# An antibody interface with a Hyphomicrobiales stress responsive protein

The target is a stress responsive protein from Hyphomicrobiales: MADPLLHCVFFRRKADVGDKALLALYGAFDHFVNGFDGASDFRAGPNESPEGLHRGFRDGFVIGFDSPEARDCYLEDPDHKALGARLIEMIDGGVEGLLVFDMAL

The starting antibody Fv, numbered sequentially along each chain: VH: EVQLQQSGPELVKPGASVKISCKASGYDFTRDRMNWVKQSHGKSLEWIGNINIAYDKTSYNQKFKGKATLTVDKSSTTAYMELRSLTSEDSAVYYCTRISTDHWVLDYWGQGTTLTVSS VL: DIVMTQSHKFMSTSVGDRVSITCKASQDVGFLLAWYQQKPGQSPKLLIYSIAVRFTGVPDRFTGSGSGTDFTFTISSVQAEDLAVYYCQQSYRKPYTFGGGTKLEIK

In silico complex, binder last:
Amino acid sequence: MADPLLHCVFFRRKADVGDKALLALYGAFDHFVNGFDGASDFRAGPNESPEGLHRGFRDGFVIGFDSPEARDCYLEDPDHKALGARLIEMIDGGVEGLLVFDMAL
Amino acid sequence: EVQLQQSGPELVKPGASVKISCKASGYDFTRDRMNWVKQSHGKSLEWIGNINIAYDKTSYNQKFKGKATLTVDKSSTTAYMELRSLTSEDSAVYYCTRISTDHWVLDYWGQGTTLTVSS
Amino acid sequence: DIVMTQSHKFMSTSVGDRVSITCKASQDVGFLLAWYQQKPGQSPKLLIYSIAVRFTGVPDRFTGSGSGTDFTFTISSVQAEDLAVYYCQQSYRKPYTFGGGTKLEIK
Repeated sequence: MADPLLHCVFFRRKADVGDKALLALYGAFDHFVNGFDGASDFRAGPNESPEGLHRGFRDGFVIGFDSPEARDCYLEDPDHKALGARLIEMIDGGVEGLLVFDMAL
Repeated sequence: EVQLQQSGPELVKPGASVKISCKASGYDFTRDRMNWVKQSHGKSLEWIGNINIAYDKTSYNQKFKGKATLTVDKSSTTAYMELRSLTSEDSAVYYCTRISTDHWVLDYWGQGTTLTVSS
Repeated sequence: DIVMTQSHKFMSTSVGDRVSITCKASQDVGFLLAWYQQKPGQSPKLLIYSIAVRFTGVPDRFTGSGSGTDFTFTISSVQAEDLAVYYCQQSYRKPYTFGGGTKLEIK
């Protein structure tokens, strides 16, 4: 039986992207995740660490998946790809401003 | 430009069935999630269920399982809701409303269809 | 089911006043909180989604705020045409649920 995992996405926001633009995108991700079999618990927000070790990655979100198969299906879904494209438009430096970390639970 | 045009008012007798239509225009119908909502007189709104049109997959509020059946005709860009075994408690205004990949929220609503179930 | 509670069924105000309508969810609804306006004889219209994002064409006087379980909808300067019932709604967990509505009456 495959282990559940946590899909973590952290990013550097472009200077001209406001909080409302992110809220709109987070709502869209949240809705898609809640309607996707094997995905759950979308959480998003600013980096609140007081230590200053953020390296410019001031925003991010986390998604729970029941299995690696569910995560893989999610990544291949056209609606996720559309959401990902919207996210990339908001990121300073494109893929260099994006950090993805998947952790088995 | 997005429009959801519903079929007209229905007056029906108890025990009958009715099928309400919702014609969509102004967007890509096949990437949509069509939802249906009931509003009884003087009461709040109740979500009935939805259909993911791309995958022809339905999801229902448990309260409406066995009462409502959701279908679509992709070629006519029309969604349907059939209500069975009607009683006076089914008298309400029924709305279709969509979730699209643009906003991922119930953004546009039909004008409503009034159903009156009277003996 | 997630219960959405609007504690005031009615609110009376005057043109130009600031009014706030509250909504409590029985559990955390993430970002999936919306506000709808339903004028007499009309279908609901989306005003605010994702807690605080105004839908296209919605005037700046309409704002939303809150997080988790506690949400507020505010009209900064009420206009005569704002006579309506206002509903909060969650789409975090099926079945999607609405608040009972708050009817805004304009003196």

All structures and binding outcomes here are computed predictions, with no affinity measurements behind them.

## Light CDR1 and CDR3

The first mutant, light p.Phe31Val, is predicted to diminish binding sharply. In the starting design, our baseline, this CDR1 phenylalanine rests against target Leu23, Tyr26, Phe42 and Ala44 and makes a backbone hydrogen bond to target Asp30. With valine, the complex cannot be modelled confidently. Though hydrophobic, valine is probably too short to span this patch between helix and strand.

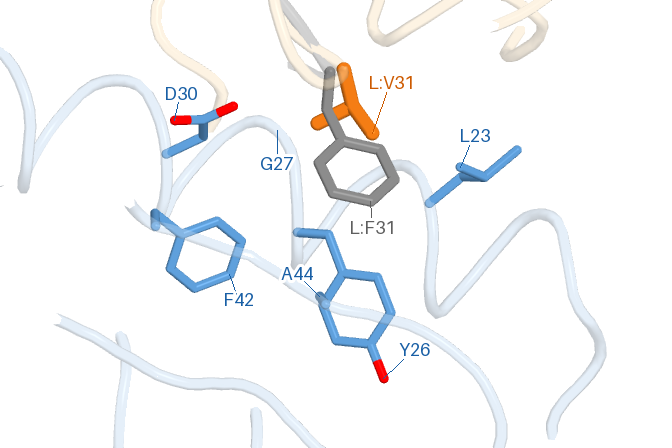
Light p.Phe31Val laid onto the baseline pose near target Leu23, Tyr26, Phe42 and Ala44, with the old side chain gray, the new one orange and target residues blue. These views use one predicted model apiece and draw its polar contacts as dashes; a bond that most other predictions lack is treated as absent in the text.

Light p.Phe31Gly comes out far behind in the prediction, with no reliable pose. Glycine could in principle keep the backbone hydrogen bond, so the likely costs are the missing ring and a floppier loop.

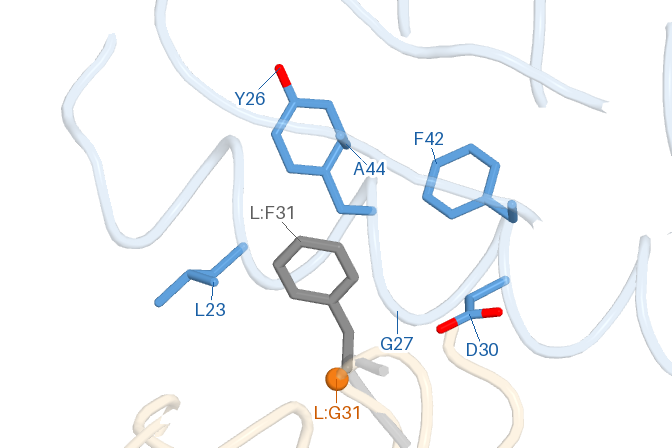
Light p.Phe31Gly laid onto the baseline pose near target Leu23, Tyr26, Asp30 and Phe42.

With light p.Tyr96Val, the modelled interaction gets weaker. This CDR3 tyrosine lies against target His31, a pairing of rings that valine cannot reproduce. That may explain the drop, though the mutant's own contacts are uncertain.

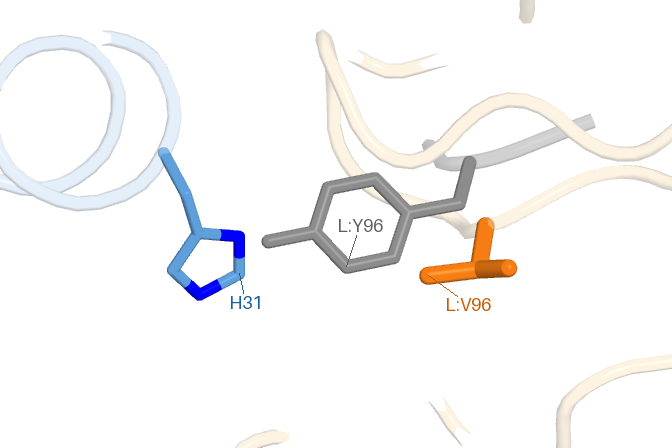
Light p.Tyr96Val beside target His31.

## Heavy CDR1

For heavy p.Arg31His, the predicted effect is strongly negative. The arginine forms a salt bridge with Asp79 on a target helix, as does nearby heavy Arg33. Histidine is shorter and mostly uncharged at neutral pH, so it probably makes a poor partner for the carboxylate. No trustworthy pose emerges.

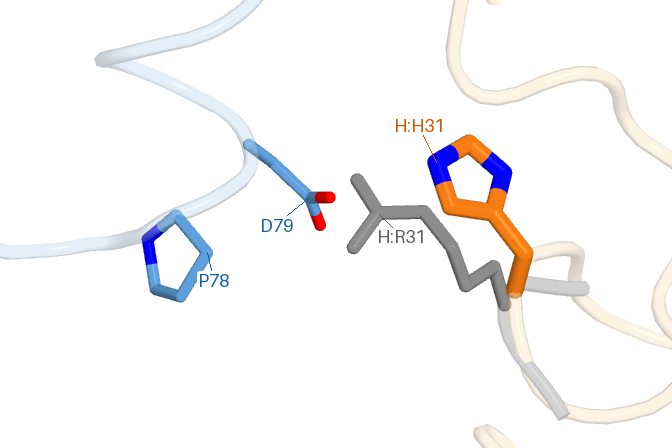
Heavy p.Arg31His laid onto the baseline pose near target Pro78 and Asp79.

## Around target Leu23

Light p.Phe31Tyr is expected to be a much weaker binder, and its placement is unresolved. Tyrosine keeps the ring that meets target Leu23, Tyr26, Phe42 and Ala44, adding only a hydroxyl. Aromatic character alone thus seems insufficient: the site may lack room or a hydrogen bond partner for a polar tip.

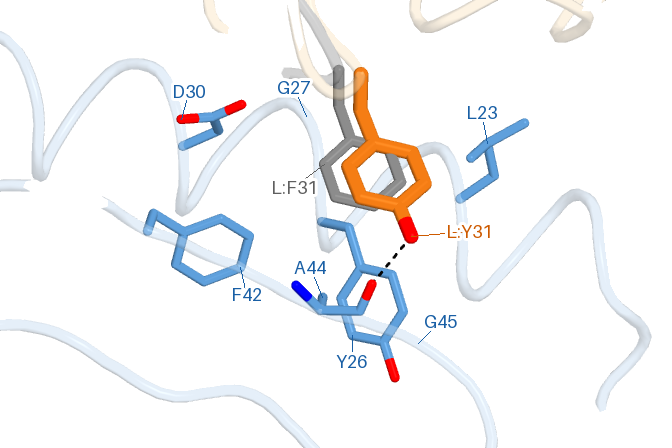
Light p.Phe31Tyr among target Leu23, Tyr26, Phe42, Ala44 and Gly45.

Light p.Ser50Leu falls well behind the baseline in the prediction. The CDR2 serine sits against target Leu23. Leucine might seem a natural match for that neighbor, but it yields no convincing complex, perhaps because it is too bulky so close to the helix.

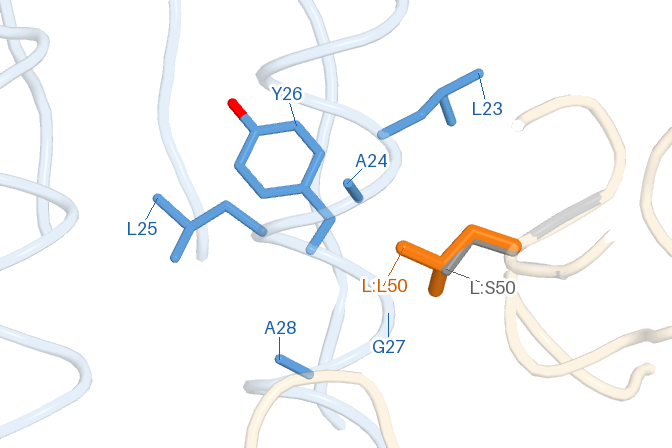
Light p.Ser50Leu laid onto the baseline pose beside target Leu23 through Ala28.

## Heavy CDR3

Heavy p.Trp104Met is predicted to diminish binding greatly. The tryptophan touches target Ala28, His31, Phe32 and Asp79, linking two helical stretches. Methionine leaves the docking in doubt. Its thin, flexible side chain probably cannot replace the broad, rigid surface of an indole.

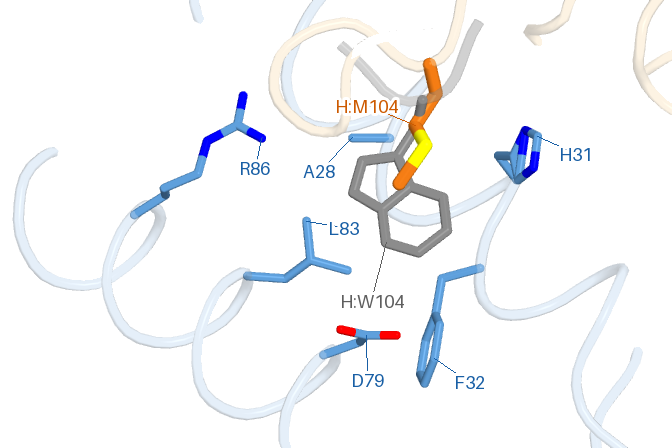
Heavy p.Trp104Met among target Ala28, His31, Phe32, Asp79, Leu83 and Arg86.

## The edges of the interface

With light p.Val29Ser, the modelled interaction gets much weaker and the pose becomes unreliable. The valine only grazes target Asp30, so direct contacts do not explain this. It may instead support the CDR1 loop that presents light Phe31.

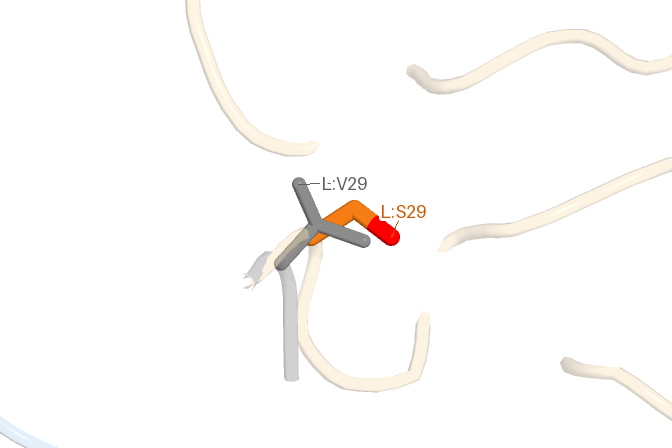
Light p.Val29Ser, with no target residue close enough to be drawn.

Heavy p.Lys57Asn has a large negative predicted effect, leaving no dependable model of the complex. This CDR2 lysine makes only marginal contact with Asp37 in a target loop. Charges attract across a gap, so losing the positive charge could matter, but such light contact hardly accounts for the size of the drop.

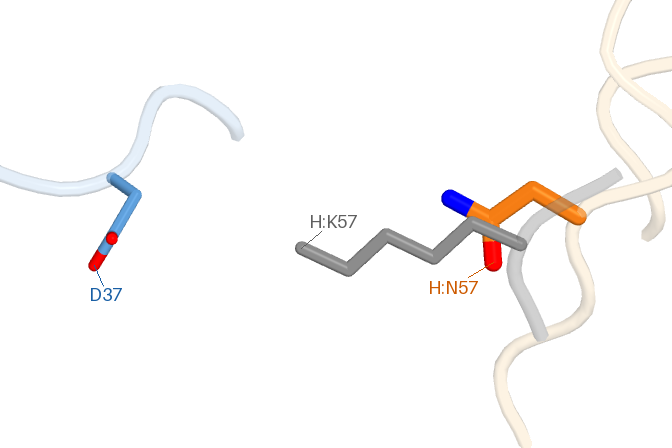
Heavy p.Lys57Asn near target Asp37.

Heavy p.Tyr55Lys comes out ahead in the prediction and becomes the baseline. Both the old and new CDR2 side chains merely brush target Asp77, so the contacts show no clear cause. A plausible one is the added positive charge near that acidic loop residue.

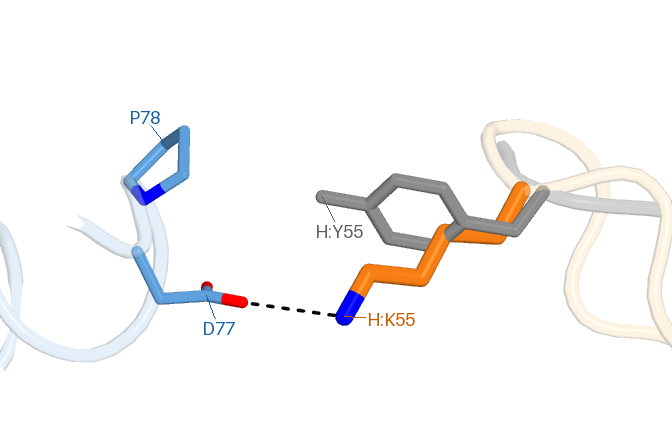
Heavy p.Tyr55Lys near target Asp77 and Pro78.

## The light chain around target Asp30

On this new baseline, light p.Phe31Thr is expected to be a far weaker binder. The phenylalanine here contacts target Leu23, Tyr26, Asp30, Phe42 and Ala44, while threonine gives no credible pose. Being both small and polar, it fits the pattern: this site seems to need a large, entirely nonpolar side chain.

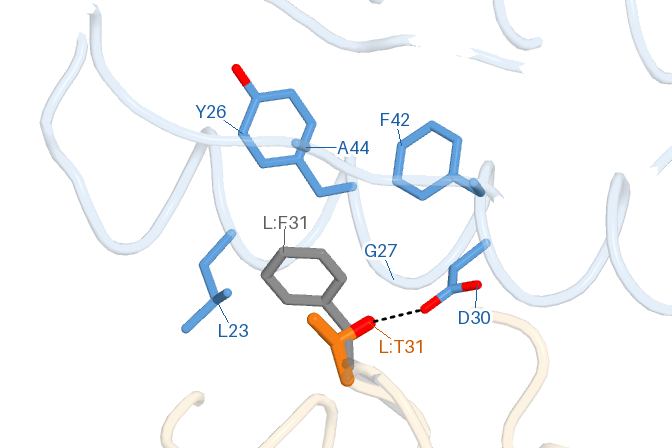
Light p.Phe31Thr among target Leu23, Tyr26, Asp30, Phe42 and Ala44.

Light p.Gly30Arg is predicted to boost binding substantially and joins heavy Lys55 in the baseline. Glycine scarcely reaches target Asp30, whereas arginine extends to a salt bridge with target Asp41. Light Arg93 also gains a hydrogen bond to target Asn34. These gains apparently outweigh placing the new positive charge close to target Arg43.

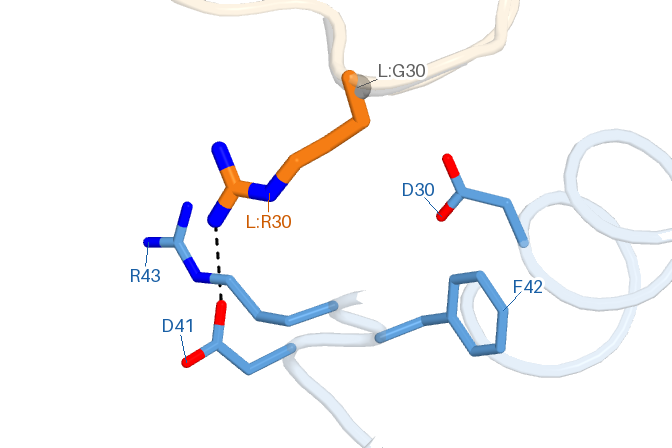
Light p.Gly30Arg near target Asp30, Asp41, Phe42 and Arg43.

For light p.Tyr92Ala, the predicted effect is positive, and this substitution is carried forward too. The CDR3 tyrosine lies against target Asn34. Alanine gives up that packing but retains the backbone hydrogen bond to it.

Meanwhile, light Arg30 leaves target Asp41 and Arg43, settles against target Asp30 in a salt bridge, and hydrogen bonds to Asn34. Light Leu32 loses contact with target Gly27. Removing the ring may give the arginine room for a better position, away from a like charge.

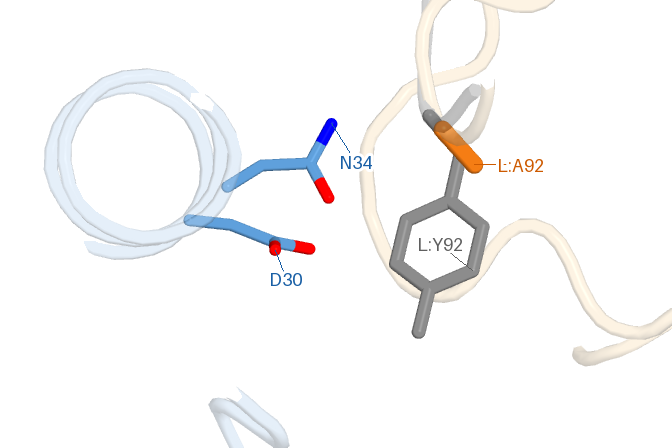
Light p.Tyr92Ala beside target Asp30 and Asn34.

With light p.Leu32Ser, the modelled interaction gets weaker, so the baseline keeps its leucine. That CDR1 side chain fits against target Asp30, His31 and Asn34, while serine trades the packing for backbone and side-chain hydrogen bonds with Asp30. Elsewhere, light Ser91 and Tyr96 gain hydrogen bonds to target His31, and heavy Asp102 gains a backbone hydrogen bond to target Arg86, but heavy Arg31 loses its salt bridge to target Asp79. The new hydrogen bonds, which must compete with water, apparently fail to repay the lost packing and charge pairing.

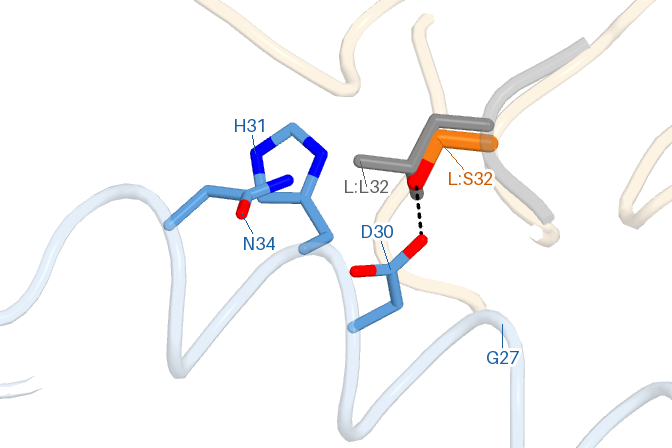
Light p.Leu32Ser among target Gly27, Asp30, His31 and Asn34.

Light p.Arg30Tyr comes out far behind in the prediction and is not kept. The arginine supplies packing and a salt bridge at target Asp30, plus a hydrogen bond to Asn34. Tyrosine cannot be placed with confidence. Since it is large but neutral, arginine's advantage over both it and glycine probably comes from charge and flexible reach.

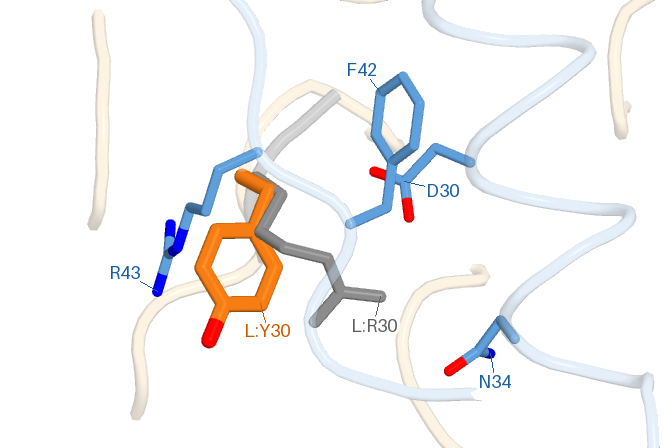
Light p.Arg30Tyr laid onto the baseline pose near target Asp30, Asn34, Phe42 and Arg43.

## The whole interface

The best design carries heavy p.Tyr55Lys and light p.Gly30Arg + p.Tyr92Ala. It has a confidently modelled interface and is expected to be a much stronger binder than the starting antibody.

Its sequence is: VH: EVQLQQSGPELVKPGASVKISCKASGYDFTRDRMNWVKQSHGKSLEWIGNINIAKDKTSYNQKFKGKATLTVDKSSTTAYMELRSLTSEDSAVYYCTRISTDHWVLDYWGQGTTLTVSS VL: DIVMTQSHKFMSTSVGDRVSITCKASQDVRFLLAWYQQKPGQSPKLLIYSIAVRFTGVPDRFTGSGSGTDFTFTISSVQAEDLAVYYCQQSARKPYTFGGGTKLEIK

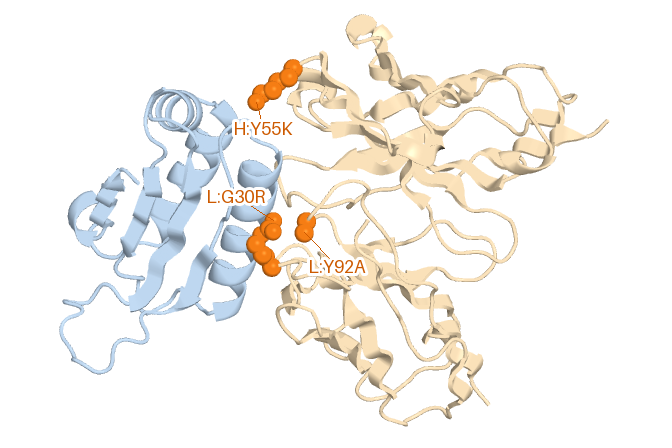
The final complex, with the target pale blue, the binder pale orange and side chains that differ from the start as orange spheres.

The predictions favor a core of closely fitted hydrophobic side chains. Light 31 needs phenylalanine against target Leu23, Tyr26, Phe42 and Ala44. Heavy 104 suits tryptophan across target Ala28, His31, Phe32, Asp79 and Leu83. Light Leu32 and heavy Ile99 add packing at target His31.

Around that core, they favor long, positive side chains facing the target's aspartates. In the final model, heavy Arg31 and Arg33 pair with Asp79, heavy Lys55 with Asp77, heavy Lys57 with Asp37, and light Arg30 with Asp30. Light Asp28 supplies the opposite charge for target Arg43. Small residues fare best at light 50 and 92, with the backbones of light 91 and 92 hydrogen bonding to target Asn34.

The changes to avoid, by these predictions, are shrinking the core rings or light Tyr96, adding a hydroxyl at light 31, crowding light 50, swapping light Val29 or Leu32 for serine, and removing positive charges that face the target's acidic residues.